An arginine projects from a helix of the target, a VRR-NUC domain-containing protein from Bacteroidota, and meets two loops of a nanobody binder. Every structure here is a prediction, and so is every judgment of binding, with nothing measured.

Target: MKNNPSEIQLQASVFQKLWNEYPETRYSFFAVPNGGTRNPIEAMQLKASGLVPGVADTILLWNGKAYAAEFKTLKGKLRDAQIKFREQCERQNIPYVVIRTEEQFWEWILPIIDQRNQISA

Starting nanobody: QVQLQESGGGLVQTGGSLRLSCKASGRTISIFVVAWSRQAPGKQREFVASIKWSSGSTYYSGSVKGRFTVSRDNAKETVYLQMNDLKPEDSAVYYCAATDGTFLTDRLLLYGYWGRGTQVTVSS

Here is the predicted structure of the unmutated complex.
């Protein structure tokens, strides 16, 4: 997990608002723990059980599709491991978005979760 | 960091054509989607067209679809906007923008890298 407080604060703020204001998204939008400081034994055990560096901070599962979102500071750039994960998302037709503000989060997610566009069935 | 530099703007008559270029430099491996936007005097900036760097997939606003074509040249790290059948309402400063996300979108807020713009003026 990343130790950058502004990225964590942004992620937490939008998660809490989404959970509270859009209950239909509960259990569809969730964090992927992929950082933080650990002792060497714990780090090896997590890697062996499937922790992969560079995986996005959050996943949205919605209407049979997956979306990956990475949270960054305004000047933050993707690390090499994150670029590798983005390449895999592209190969699998999984959208990958980089969110640097709360406004960007809502601009991205609201068109996806707007159920009014699902009337044709 | 990523720098974007537009070129190719100028004065053209109604019905004419112009080709804009957007040269990317710096840490260009970060760029995945490139967009063109424009802003006329007294108006809000609007989306024009976008292209994925890797696949060449494109998306156009309704106002330019059929008249404008976006393309890229990966070897030159350049994206182009070919503008045909130009009209006075196409007069604007044209901006190149980019994102490190893969989402091919008309939502300009999601683009984090911006060029300085190039002026296009279409005379009657």
């Amino acid at each position: 997990m990343k130790n950058n407080p502004s990225e964590i604060q942004l992620q937490a703020s939008v998660f809490q608002k989404l959970w509270n204001e859009y209950p239909e998204t509960r259990y569809s939008f969730f964090a992927v723990p992929n950082g933080g400081t650990r002792n060497p034994i714990e780090a090896m055990q997590l890697k062996a059980s499937g922790l992969v560096p560079g995986v996005a901070d959050t996943i949205l599962l919605w209407n049979g599709k997956a979306y990956a979102a990475e949270f960054k500071t305004l000047k933050g750039k993707l690390r090499d491991a994150q670029i590798k994960f983005r390449e895999q998302c592209e190969r699998q037709n999984i959208p990958y978005v980089v969110i640097r503000t709360e406004e960007q989060f809502w601009e991205w997610i609201l068109p996806i979760i707007d159920q009014r566009n699902q009337i044709s069935a | 960091q990523v720098q974007l530099q537009e070129s190719g703007g100028g004065l053209v008559q109604t019905g004419g054509s112009l080709r804009l270029s957007c040269k990317a430099s710096g840490r260009t491996i970060s760029i995945f989607v490139v967009a063109w936007s424009r802003q006329a005097p007294g108006k809000q900036r609007e989306f024009v067209a976008s292209i994925k760097w890797s696949s060449g997939s494109t998306y156009y606003s309704g106002s330019v679809k059929g008249r404008f074509t976006v393309s890229r040249d990966n070897a030159k790290e350049t994206v182009y906007l070919q503008m045909n059948d130009l009209k006075p309402e196409d007069s604007a400063v044209y901006y190149c923008a980019a994102t490190d996300g893969t989402f091919l979108t008309d939502r300009l807020l999601l683009y984090g890298y911006w060029g300085r713009g190039t002026q296009v003026t279409v005379s009657s």

Numbering runs sequentially along each chain, without an antibody scheme. The arginine is the target's Arg86, which hydrogen-bonds to the backbone of the binder's CDR1 and CDR3. All changes are in the binder, and each mutant is compared with the parent, the best design so far.

## D100E

What happens when D100E lengthens an acidic side chain in CDR3? It is predicted to be beneficial, and this mutant becomes the parent. Like aspartate, glutamate forms a salt bridge with the target's Arg100, lies against Leu78 and Val98, and hydrogen-bonds to Arg86 through its backbone. Binder Leu110 also gains contact with target Glu107. The extra reach may let the charges pair more comfortably.

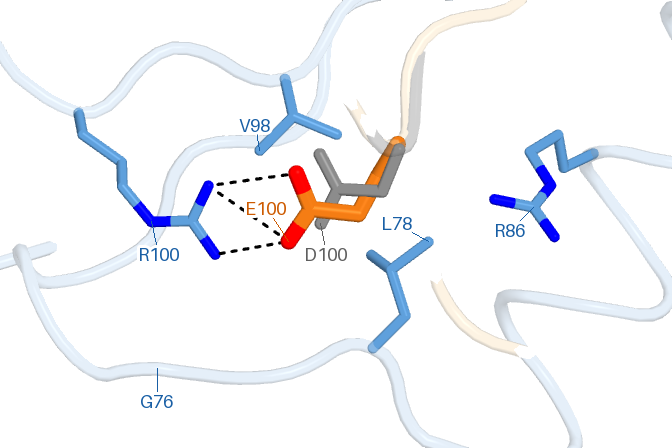
D100E is shown with target Leu78, Arg86, Val98 and Arg100, with the old side chain gray, the new one orange and the target's residues blue. The close-ups each come from a single predicted structure, whose polar contacts are dashed; the description keeps to bonds found in a majority of the models.

## G101F and L109R

How does CDR3 respond to G101F with L109R? The mutant scores far below the parent. Binder Gly101 only grazed the target's Tyr96–Val98 strand, while Leu109 rested on target Glu103, Gln104 and Glu107. No reliable pose emerges, so the new contacts are unknown and neither change can be singled out.

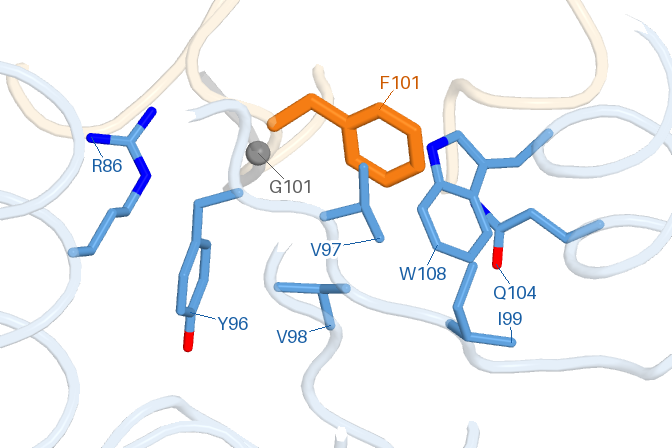
G101F is shown with target Tyr96, Val97, Val98 and Trp108.

## E100L

Can leucine replace the CDR3 glutamate, as in E100L? It comes out far behind in the prediction, and the binder cannot be placed with confidence. Leucine might suit the target's Leu78 and Val98, but it cannot pair with target Arg100, which suggests that the charge matters.

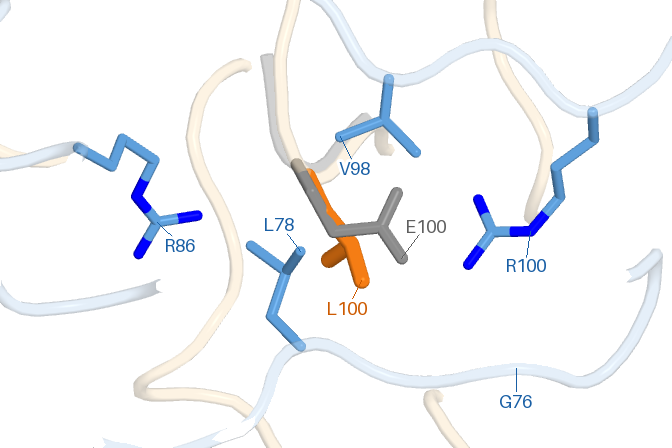
E100L, laid onto the parent's pose, is shown with target Leu78, Arg86, Val98 and Arg100.

## F32L

What does F32L do in CDR1? It is predicted to be strongly deleterious. Phenylalanine touched both Arg86 and Glu90 of the target, whereas leucine reaches only Arg86. A new hydrogen bond from binder Ser54 to target Glu90 evidently does not compensate.

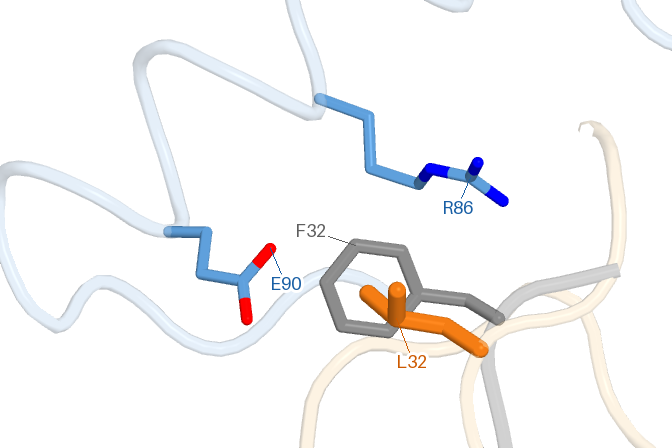
F32L is shown with target Arg86 and Glu90.

## T102M and L110F

How do T102M and L110F fare together in CDR3? They score far below the parent. Methionine keeps the backbone pairing with target Tyr96 but loses threonine's side-chain hydrogen bond and its packing against Tyr96 and Arg86. Phenylalanine retains leucine's contacts and adds target Val97, yet binder Ile29 loses its hydrogen bond to Arg86. Either change could be responsible.

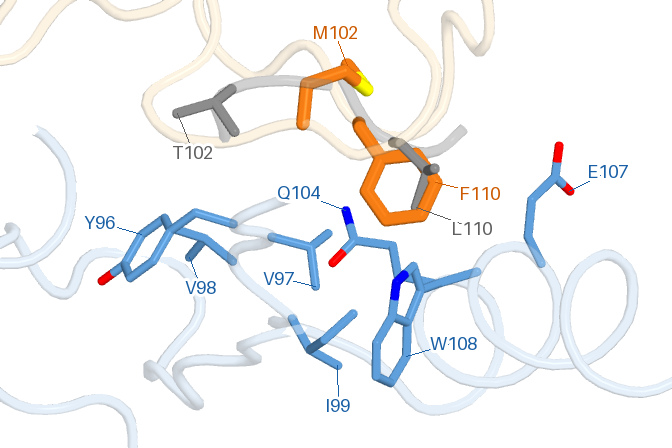
T102M and L110F are shown with target Tyr96, Val97, Gln104 and Trp108.

## F32R and L109I

What follows from F32R in CDR1 plus L109I in CDR3? The pair is predicted to be deleterious. Isoleucine preserves leucine's contacts. The new arginine forms a salt bridge with target Glu90, but binder Lys52 loses its own, and the added positive charge sits near target Arg86. Repulsion may contribute, though neither change is tested alone.

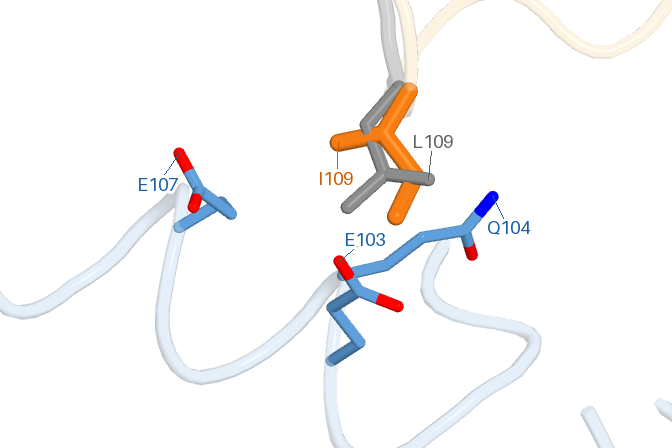
L109I is shown with target Glu103, Gln104 and Glu107.

## K52Y

What is the effect of K52Y in CDR2? The mutant falls far behind in the prediction. Lysine formed a salt bridge with target Glu90, which tyrosine hardly reaches. CDR3 gains contacts, including a backbone hydrogen bond to target Val98, but binder Thr102 loses its side-chain hold on Arg86 and Tyr96. The charge pair may therefore help position the whole binder.

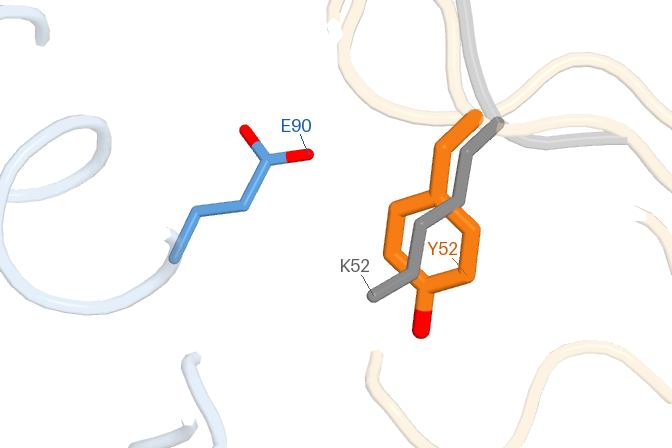
K52Y is shown with target Glu90.

## R27A and F32S

What if R27A and F32S shrink two CDR1 side chains? The mutant scores below the parent. Alanine gives up arginine's salt bridge to target Asp80 and hydrogen bond to the Leu78 backbone, though it also removes a charge near Lys77. Serine merely brushes target Arg86. The contacts do not explain why this costs less than F32L alone.

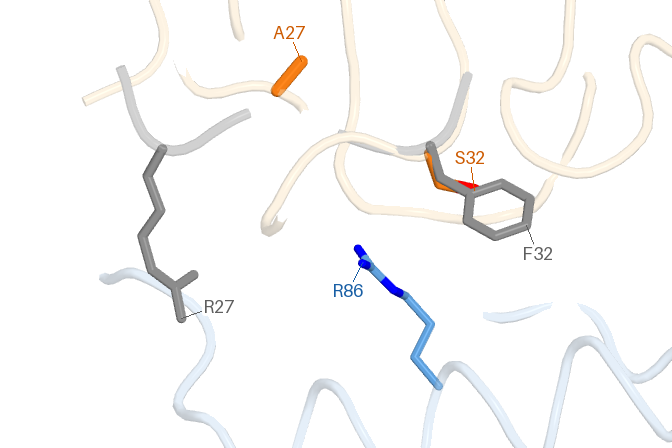
R27A and F32S are shown with target Arg86, with the old binder laid onto the new pose.

## I29F and T102S

How does I29F in CDR1 combine with T102S in CDR3? The prediction puts the pair behind. Phenylalanine keeps isoleucine's contacts with target Ile83 and Arg86. Serine keeps both hydrogen bonds to target Tyr96 but no longer nestles against it or Arg86. Threonine's methyl group may matter, although I29F could share the blame.

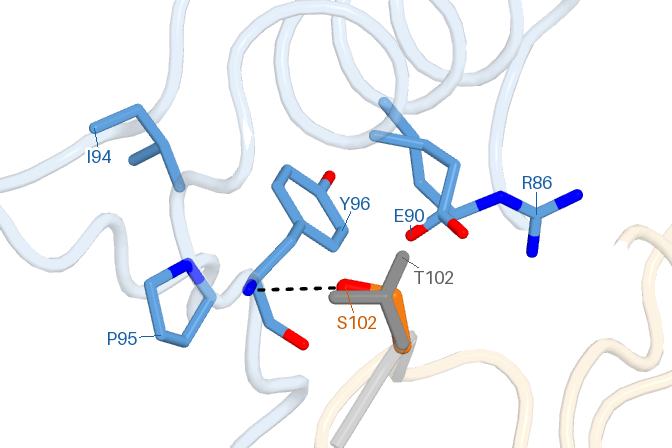
T102S is shown with target Arg86, Glu90 and Tyr96.

## R107K

Are the two basic residues interchangeable in the CDR3 change R107K? Lysine is predicted to be deleterious. It still touches the target's Glu107 but loses the salt bridge and the contact with Pro111. Arginine's longer reach and broad guanidinium group probably supply what charge alone cannot.

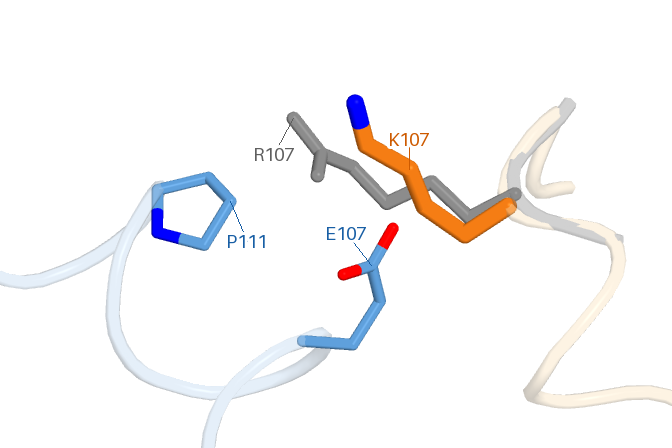
R107K is shown with target Glu107 and Pro111.

## R107A and L110I

What do R107A and L110I do to CDR3? The mutant scores far below the parent, and its pose is too uncertain to interpret. Alanine cannot form the salt bridge to target Glu107, and isoleucine branches differently from the leucine that met Gln104 and Trp108. Their separate effects are unknown.

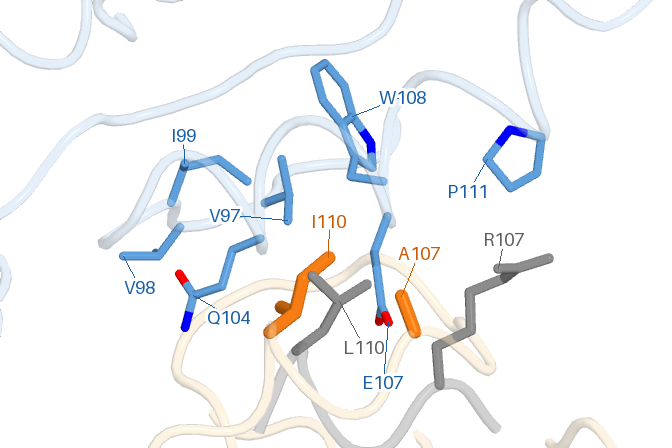
R107A and L110I are shown with target Gln104, Glu107, Trp108 and Pro111.

## L110W

How does L110W fare by itself in CDR3? It is predicted to be strongly deleterious. Tryptophan still meets target Gln104 and Trp108 but trades Glu107 for Ile99. Binder Glu100 draws away from target Val98, and binder Arg107 from Pro111, suggesting that the bulky ring shifts the loop.

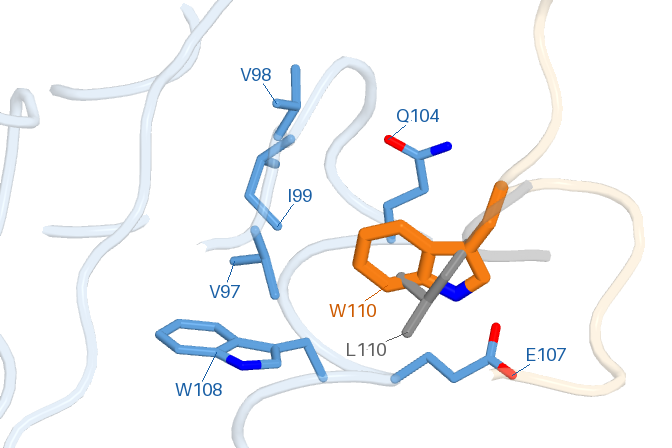
L110W is shown with target Ile99, Gln104, Glu107 and Trp108.

## G101P and Y113F

What comes of G101P with Y113F, both in CDR3? The mutant lands far behind in the prediction, with no dependable binding mode. Both original residues made only glancing contact, glycine with the target's Tyr96–Val98 strand and tyrosine with its Arg100. Proline restricts the backbone and might distort the loop, but the lost tyrosine hydroxyl could also count.

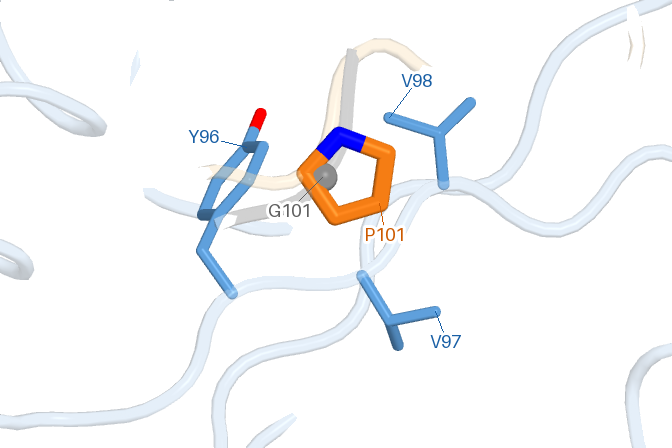
G101P, laid onto the parent's pose, is shown with target Tyr96, Val97 and Val98.

## I29Y and L110Y

What happens with I29Y in CDR1 and L110Y in CDR3? They score far below the parent. Binder Tyr29 keeps isoleucine's contacts. Binder Tyr110 hydrogen-bonds to the target backbone at Gln104 and Trp108, but loses leucine's packing against Glu107 and Trp108. This is consistent with a preference for leucine, without isolating it.

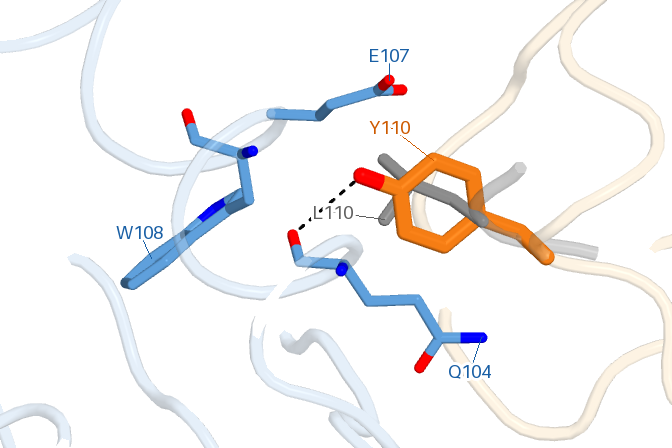
L110Y is shown with target Gln104, Glu107 and Trp108.

## S30D and F103I

What happens with S30D in CDR1 and F103I in CDR3? The mutant comes out ahead in the prediction and becomes the parent. Aspartate keeps the backbone hydrogen bond to target Arg86, and its charge may suit that basic neighbor. Phenylalanine only skimmed target Tyr96 in the previous parent, whereas isoleucine settles against Pro95. Binder Arg27 loses its salt bridge to target Asp80. Neither change can take the credit alone.

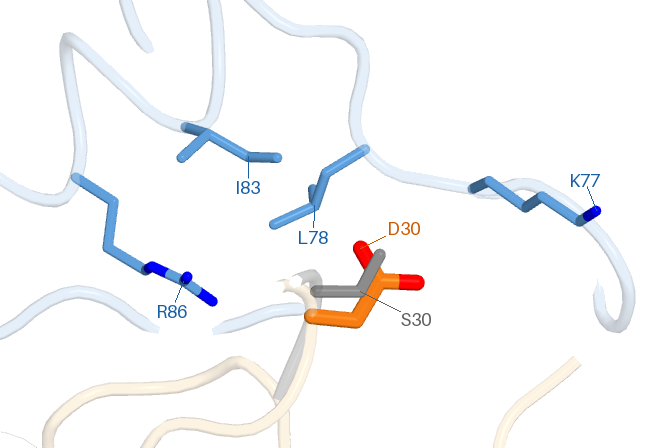
S30D is shown with target Lys77, Leu78, Ile83 and Arg86.

## I29P and G101N

How do I29P in CDR1 and G101N in CDR3 compare with the new parent? They score below it. Proline keeps the backbone bond to target Arg86 but loses Ile83. Asparagine adds contact with target Val97 and a hydrogen bond to the Val98 backbone, while binder Arg27 moves near the like-charged target Lys77. The added contacts bring no net gain.

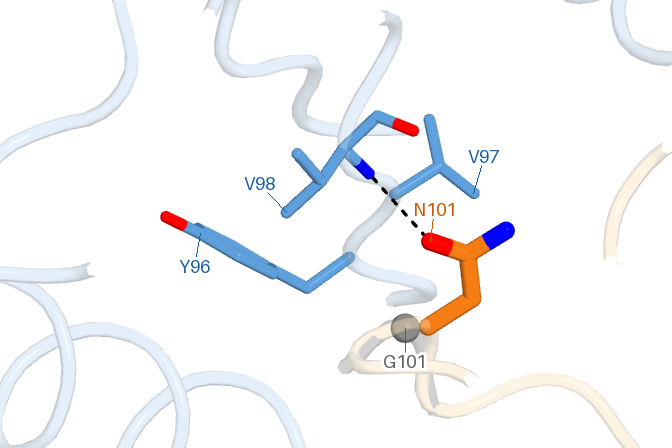
G101N is shown with target Tyr96, Val97 and Val98.

## I29Q and T102I

What results from I29Q in CDR1 with T102I in CDR3? The pair is predicted to be strongly deleterious. Glutamine loses the hydrophobic contact with target Ile83. Isoleucine reaches further, to target Cys89, Glu90 and Pro95, but lacks the hydroxyl that bonded to the Tyr96 backbone. Either loss might outweigh the wider packing.

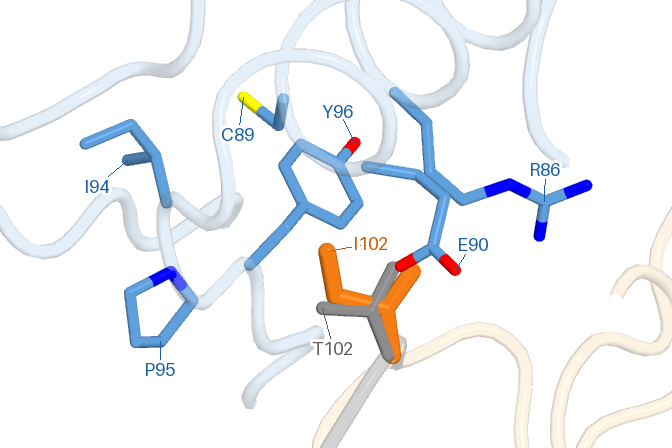
T102I is shown with target Arg86, Cys89, Glu90, Pro95 and Tyr96.

## D30S and R107M

What does the CDR1 reversion D30S do alongside R107M in CDR3? The mutant comes out behind in the prediction. Serine keeps the backbone bond to target Arg86, and binder Arg27 regains its salt bridge to Asp80. Methionine, like lysine, touches target Glu107 but loses the salt bridge and Pro111. That loss plausibly contributes, so the value of binder Asp30 remains unresolved.

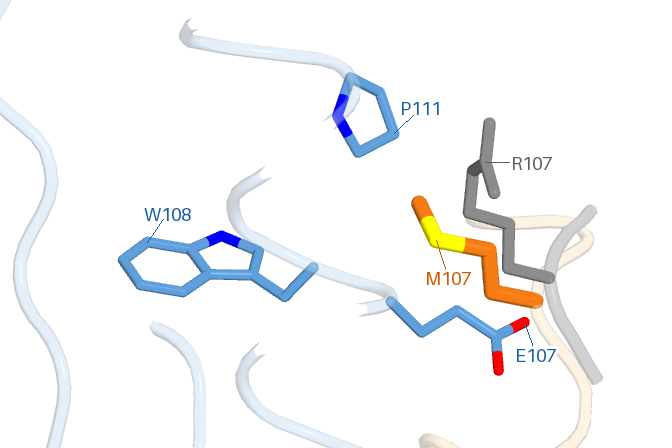
R107M is shown with target Glu107, Trp108 and Pro111.

## The resulting design

The best design carries S30D, D100E and F103I. It scores far above the starting nanobody, and its interface is predicted with confidence.

Final nanobody: QVQLQESGGGLVQTGGSLRLSCKASGRTIDIFVVAWSRQAPGKQREFVASIKWSSGSTYYSGSVKGRFTVSRDNAKETVYLQMNDLKPEDSAVYYCAATEGTILTDRLLLYGYWGRGTQVTVSS

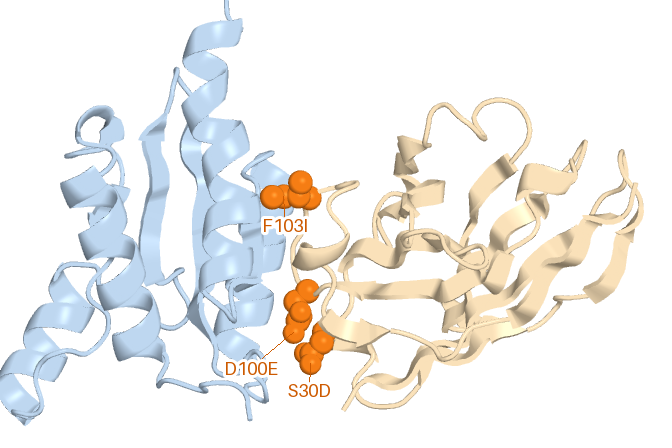
The final complex is shown with the target pale blue, the binder pale orange and the side chains that differ from the start as orange spheres.

## What this target wants

The predictions favor three charge pairs: binder Glu100 with target Arg100, binder Lys52 with target Glu90, and binder Arg107 with target Glu107. Reach seems to matter along with charge, since glutamate outperforms aspartate at binder position 100 and arginine outperforms lysine at 107.

Around target Arg86, they favor backbone hydrogen bonds from binder positions 29, 30 and 100, with Phe32 spanning across to target Glu90. Binder Leu110 appears well sized for target Gln104 and Trp108.

Evidence from paired changes is less certain. It favors binder Ile29 against target Ile83, glycine at 101, Thr102 with both hydroxyl and methyl beside target Tyr96, Leu109 along the helix, and Asp30 together with Ile103.

The predictions weigh against breaking the three charge pairs, putting aromatic rings at binder position 110 and, more tentatively, adding positive charge beside target Arg86.